# A helical minibinder against a bacterial ABM domain

The starting design is a small helical protein that lays its second and third helices against a bacterial ABM domain-containing protein, with its first helix touching only at the edge.

Target sequence: MSIEVMIKRKIMQGPQARSLVPLILQLRALATYQPGYISGRTLYNVENPEDCLVVSEWQSLEHWYSWMKSDKRAEIQSKVDELTGEQTVYSIYAPIVEKG

Starting binder sequence: NNMTKEEVGEQFVKFLKQAVEVVAKKKTYEELVNEQTEFAYKVLEQFPDDKEIYDMIMEFIEAHDRVVTKAKKALQ

A model of the two together, with the target as the first chain:
């Protein structure tokens, strides 16, 4: 059963972007090659443009958790959260009606 | 290492072509992602606080996603 994973994080401009943006690139690029990754795209909050949302689709919850729990992801994500000064927020949704 | 913005853009296009090669098993994705990451650091060091460069990197992140996921679908 495919799922939607919403990844909410602060992406700052200015000096911190120099350290932050390459890590965001690394996380997104690595994720696209993971087993079960279907797609992703980034949105910004029009009322607060530094508030960004990645809407990603995975083939299953198991595939998402394999990526989420990987040492490589955790290492990079830890640096992101340190730079932003806050923790990245994840929300996992499944379709209310699964269509074949 | 002084690149023009045109050369920066050309390098990101080259990375997109290489991503197709990774999906076709001609190169490891770990190597490619490391190169992309190091290039982003280098470019942001050369062009600090530059909105056009920031936008180019964000565009690359989105384009890379589309290229890789499209290539993966073609192999299914």
């Amino acid at each position: 059963m495919s799922i939607e994973v919403m990844i909410k994080r602060k992406i700052m401009q200015g000096p911190q972007a120099r350290s932050l943006v390459p890590l965001i690139l690394q996380l997104r690029a690595l994720a696209t090659y993971q087993p079960g990754y279907i797609s992703g795209r980034t949105l910004y909050n029009v009322e607060n443009p530094e508030d960004c949302l990645v809407v990603s689709e995975w083939q299953s919850l198991e595939h998402w958790y394999s990526w989420m729990k990987s040492d490589k992801r955790a290492e990079i994500q830890s640096k992101v959260d340190e730079l932003t000064g806050e923790q990245t927020v994840y929300s996992i949704y499944a379709p209310i009606v699964e269509k074949g | 290492n002084n690149m023009t913005k045109e050369e920066v853009g050309e390098q990101f296009v080259k990375f997109l072509k290489q991503a197709v090669e990774v999906v076709a098993k001609k190169k490891t994705y770990e190597e490619l992602v490391n190169e992309q990451t190091e290039f982003a650091y280098k470019v942001l060091e050369q062009f600090p606080d530059d909105k056009e460069i920031y936008d180019m990197i964000m565009e690359f992140i989105e384009a890379h996603d589309r290229v890789v996921t499209k290539a993966k679908k073609a192999l299914q």

Most of the site is one target helix, from Arg18 to Tyr33. The binder's Leu44, Ile57, Phe60 and Ile61 cover a nonpolar stretch formed by the target's Val21, Pro22 and Leu25. Further along, the binder's Val22, Tyr29, Val33, His64 and Val68 gather around the target's Tyr33. On the flank, the binder's Glu62 and Asp65 form salt bridges with the target's Arg28 and reach a neighboring strand.

All structures and effects described here are computed, and none is measured. Each step makes one edit to the baseline, the best design up to that point.

## The polar flank

The first step changes glutamate 62 to glutamine, and computed binding stays about level. Glutamate pairs with the target's Arg28, rests against Arg41 and Thr42, and hydrogen-bonds to Thr42. The neutral amide gives up the salt bridge but keeps the Arg41 contact and the bond to the Thr42 backbone. The charge seems dispensable, perhaps because the binder's Asp65 still pairs with Arg28.

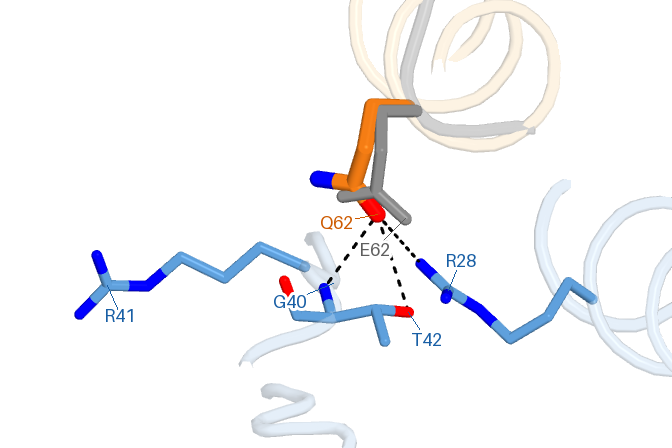
Glutamate 62 (gray) to glutamine (orange), with the target's Arg28, Arg41 and Thr42 in blue. In every panel, a dashed line is a polar contact in that particular model; the text goes by what most predictions agree on, which may be fewer bonds.

Changing glutamate 62 to aspartate has a neutral predicted effect. Although shorter, aspartate retains the salt bridge to the target's Arg28 and the hydrogen bonds to Thr42. The baseline keeps glutamate.

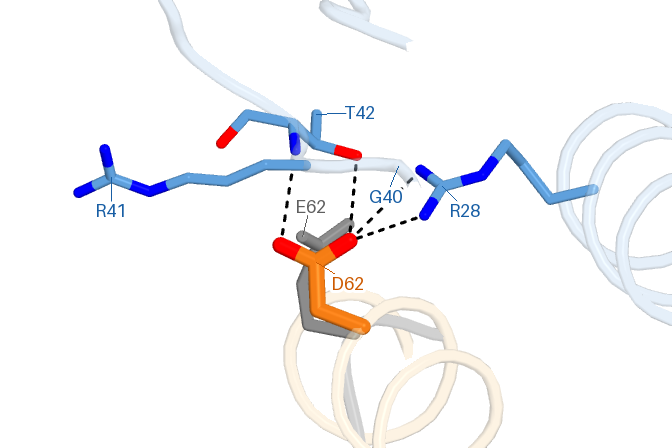
Glutamate 62 to aspartate, beside the target's Arg28, Arg41 and Thr42.

With lysine 72 to serine, computed binding hardly moves. Lysine hydrogen-bonds to the target backbone at Thr32, Gln34 and Tyr37, while serine makes no lasting contact. Exposed bonds like these may gain little over bonds to water.

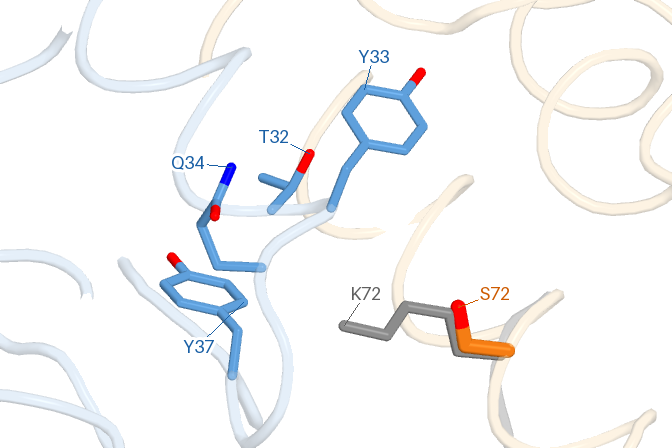
Lysine 72 to serine, near the target's Thr32, Gln34 and Tyr37.

## The edges of the helical face

Tyrosine 29 to phenylalanine is computed to be neutral. Removing the hydroxyl removes a hydrogen bond to the target's Gln34, but the ring still lies against the target's Leu30 and Tyr33. That bond appears to contribute little.

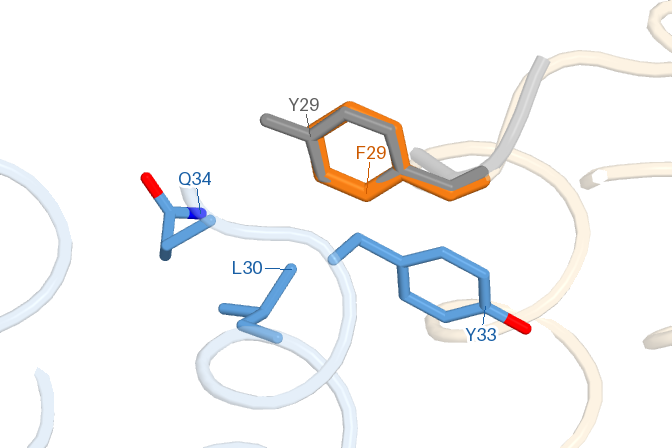
Tyrosine 29 to phenylalanine, with the target's Leu30, Tyr33 and Gln34.

At the other end of the interface, tyrosine 54 to alanine leaves computed binding much the same. The ring's contact with the target's Val21 disappears, as does that of the binder's Met58, while the binder's Ile61 picks up the target's Ile24. Other binder residues still cover Val21, which may explain the tolerance.

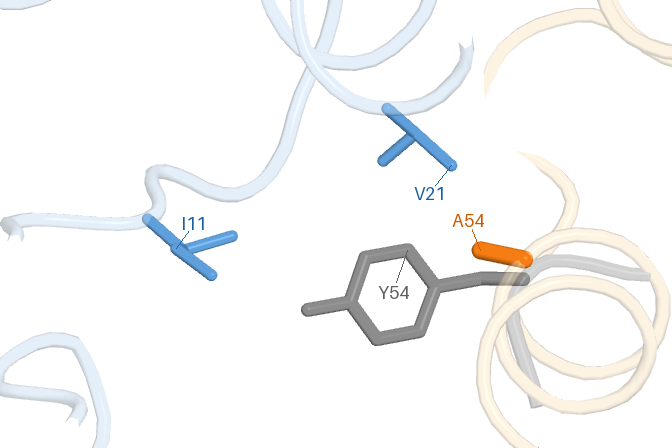
Tyrosine 54 to alanine, with the target's Ile11 and Val21.

The predicted effect of valine 20 to isoleucine is negligible. Neither side chain on this part of the first helix is in steady contact with the target, so the added carbon has no evident partner.

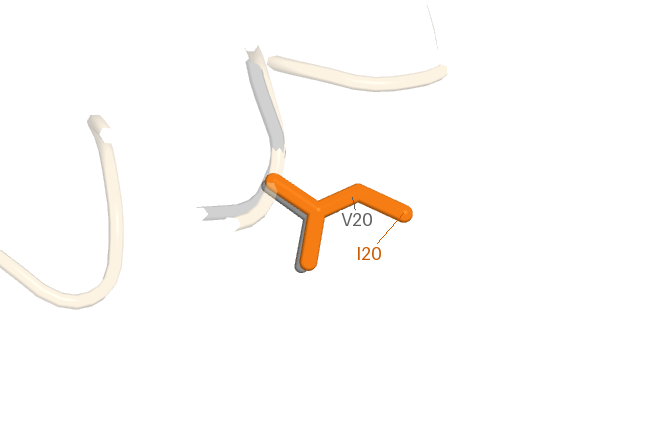
Valine 20 to isoleucine, with no target residue near enough to be drawn.

## Around the target's Gln26, Leu30 and Tyr33

When the edit is histidine 64 to phenylalanine, computed binding goes down. Histidine sits against the target's Ala29 and Tyr33 and hydrogen-bonds to the tyrosine. Phenylalanine, larger and with no ring nitrogen, keeps only Ala29. Nearby, the binder's Val22 loses the target's Tyr33, and the binder's Tyr29 loses Leu30 and Gln34. A compact polar ring seems to help organize this corner, and histidine stays.

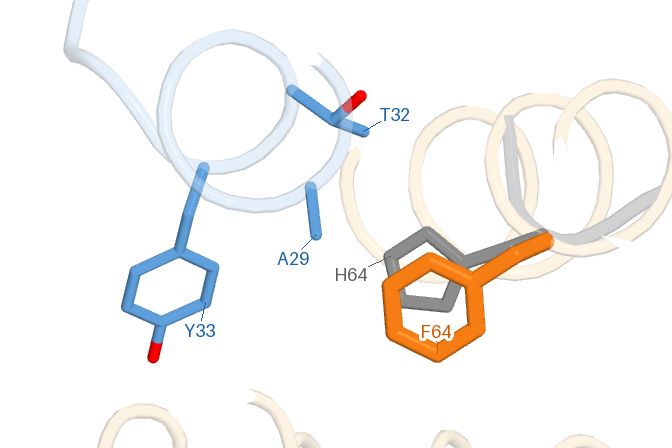
Histidine 64 to phenylalanine, facing the target's Ala29, Thr32 and Tyr33.

Asparagine 34 to aspartate makes no clear difference to computed binding. Both merely graze the target's Gln26, and the new charge finds no partner across the interface.

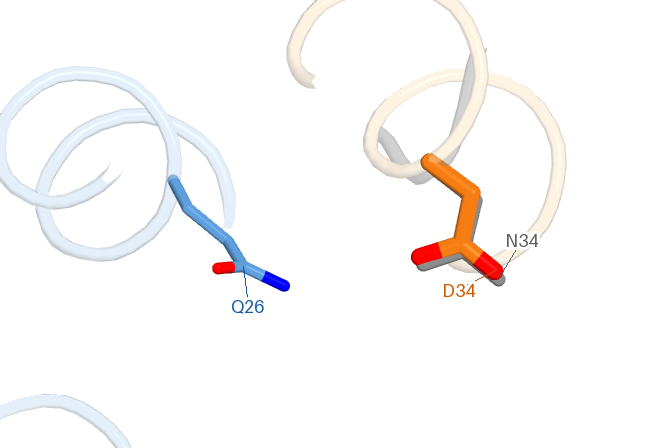
Asparagine 34 to aspartate, next to the target's Gln26.

Tyrosine 29 to methionine is computed to be favorable. Methionine touches the target's Leu30 and Tyr33, as tyrosine does, and gives up the Gln34 hydrogen bond; the binder's Val33 also loses contact with the target's Tyr33. No new contact accounts for the gain. Since phenylalanine drops the same bond without benefit, a plausible inference is that a flexible chain fits this nonpolar patch better than a rigid ring. Met29 joins the baseline.

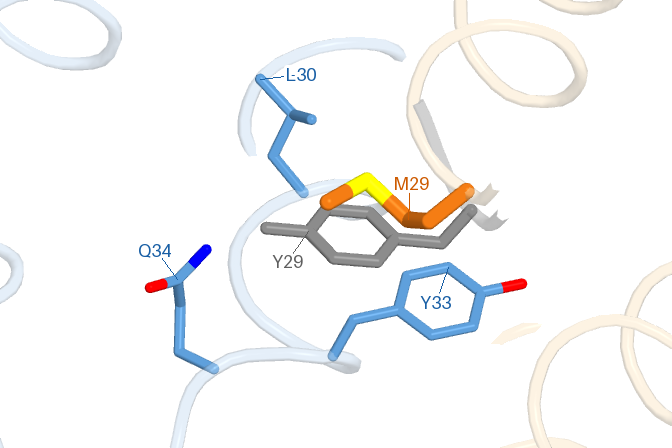
Tyrosine 29 to methionine, with the target's Leu30, Tyr33 and Gln34.

On this baseline, lysine 72 to arginine leaves computed binding steady. Arginine keeps the bonds to the target backbone at Thr32 and Gln34, loses the one at Tyr37, and leans on the target's Tyr33. As with serine, the exchange seems to matter little.

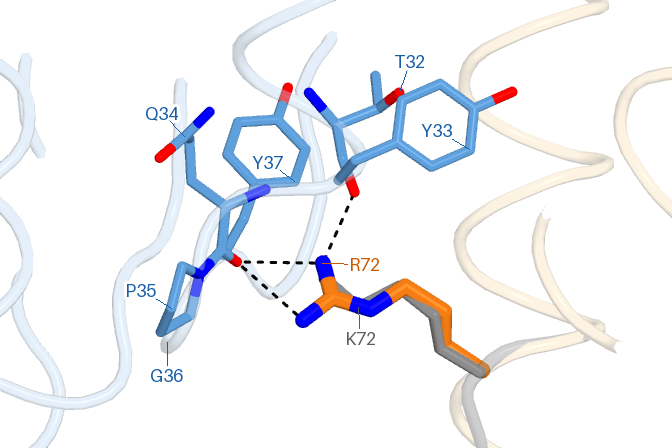
Lysine 72 to arginine, along the target's Thr32 to Tyr37.

The predicted effect of alanine 19 to leucine is strongly negative. Alanine only brushes the target's Tyr33, whereas leucine packs against it. However, the binder's His64 loses both its packing and its hydrogen bond with that tyrosine, bonding to the target's Thr32 instead, and the binder's Met29 loses the target's Leu30. The added bulk probably crowds the corner, costing more than the new contact returns.

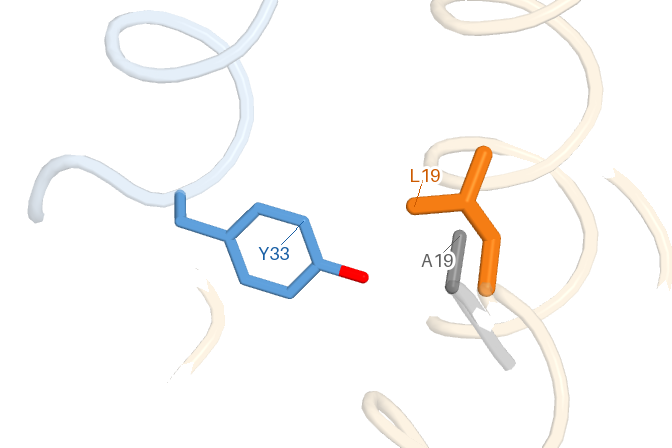
Alanine 19 to leucine, beside the target's Tyr33.

Computed binding goes up with valine 33 to tyrosine. Valine touches the target's Gln26, Ala29 and Leu30; the new ring keeps Gln26 and Leu30, and far away the binder's Tyr54 gains the target's Ile11. A broad ring may cover this surface more fully, though the contacts alone do not establish the cause. The edit is carried forward alongside Met29.

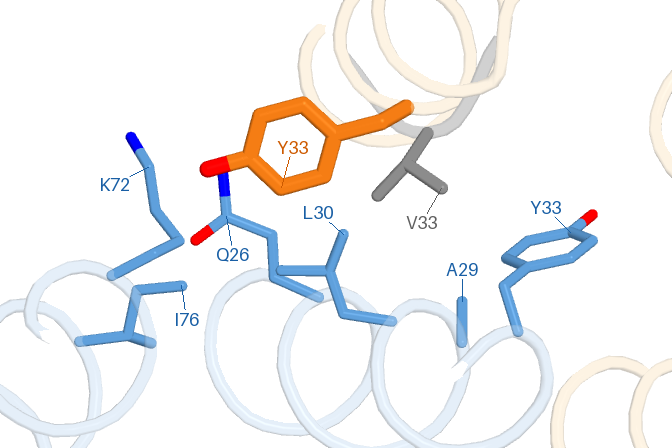
Valine 33 to tyrosine, with the target's Gln26, Ala29, Leu30 and Tyr33.

Tried on the updated baseline, alanine 19 to leucine is computed to be unfavorable. This time leucine makes no stable target contact, yet the binder's His64 again loses its bond to the target's Tyr33, and the binder's Met29 slips from the target's Leu30 to Ala29. The repeated pattern suggests that leucine disturbs its neighbors.

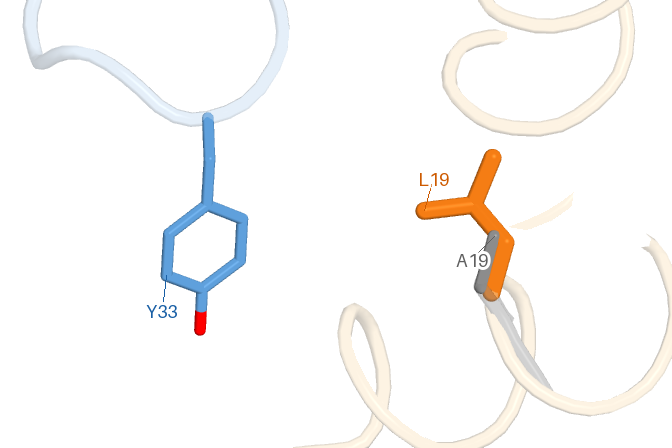
Alanine 19 to leucine, near the target's Tyr33.

Repeating lysine 72 to arginine yields no appreciable predicted effect. Lysine here bonds to the target backbone at Thr32 and Tyr37; arginine bonds at Thr32 and Gln34 and touches the target's Tyr33. Lysine remains.

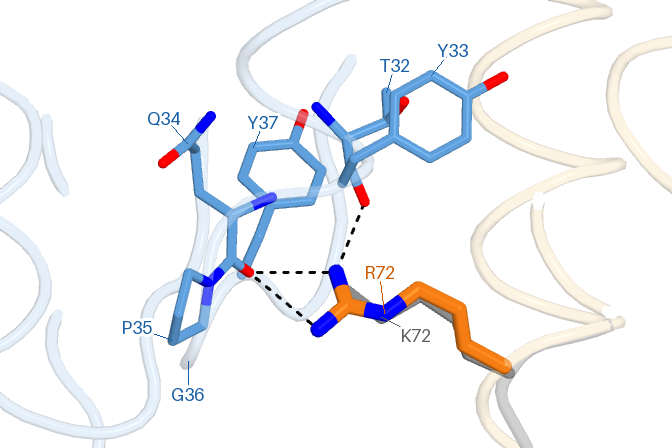
Lysine 72 to arginine, with the target's Thr32, Tyr33, Gln34 and Tyr37.

For the reversal, methionine 29 to tyrosine, computed binding goes down. The ring meets the target's Leu30 and Tyr33, as methionine does, without recovering the Gln34 bond, and the binder's Tyr54 shifts from the target's Ile11 to Ala17. With the local partners unchanged, quality of fit is again the likely difference.

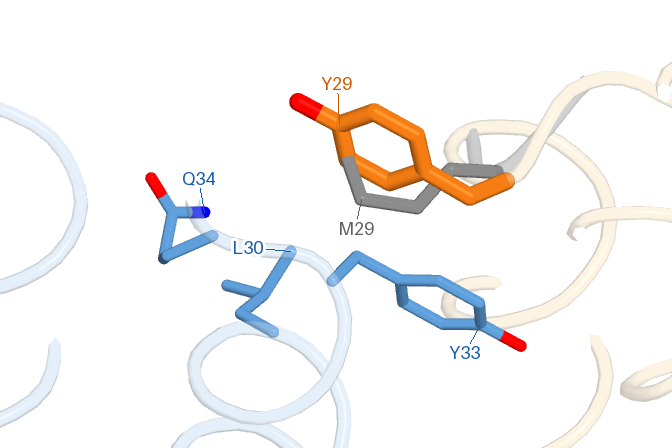
Methionine 29 to tyrosine, with the target's Leu30, Tyr33 and Gln34.

Valine 68 to methionine has a negative predicted effect. Both side chains contact the target's Thr32 and Tyr33, but with methionine present the binder's His64 loses its packing against both and its hydrogen bond to the tyrosine. The longer chain appears to displace the histidine one helical turn away.

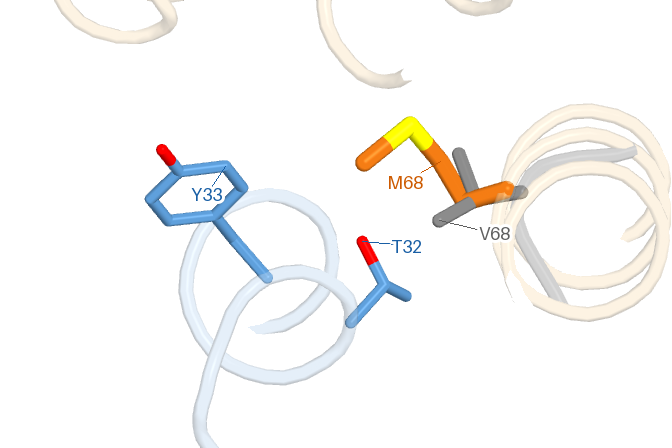
Valine 68 to methionine, against the target's Thr32 and Tyr33.

## The whole interface

The best design carries two edits, tyrosine 29 to methionine and valine 33 to tyrosine. Its computed binding is far above that of the start, and its interface is predicted with confidence.

Final binder sequence: NNMTKEEVGEQFVKFLKQAVEVVAKKKTMEELYNEQTEFAYKVLEQFPDDKEIYDMIMEFIEAHDRVVTKAKKALQ

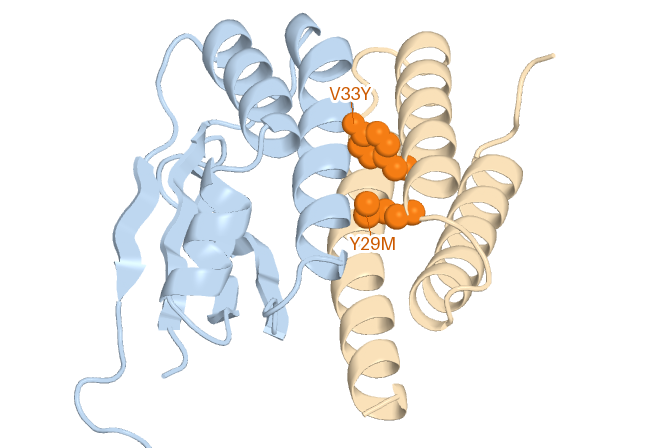
The final complex, with the target pale blue, the binder pale orange and the side chains that differ from the start as orange spheres.

The predictions favor flexible, nonpolar methionine at binder position 29, against the target's Leu30 and Tyr33, and tyrosine at position 33, over the target's Gln26 and Leu30. They favor histidine at 64, with small neighbors: alanine at 19 and valine at 68. Extra bulk at these three positions is best avoided, since every such edit tried breaks the hydrogen bond from position 64 to the target's Tyr33 and lowers computed binding.

The binder's nonpolar Leu44, Ile57, Phe60 and Ile61 cover the target's Val21, Pro22 and Leu25 in both the starting and final models, and its Asp65 pairs with the target's Arg28. These look like the foundation of the interface, though no step tests them. Binder positions 20, 34, 54, 62 and 72 tolerate the edits tried. For this target, the predictions reward a close, uncrowded fit around its Leu30 and Tyr33 more than polar bonds at the rim.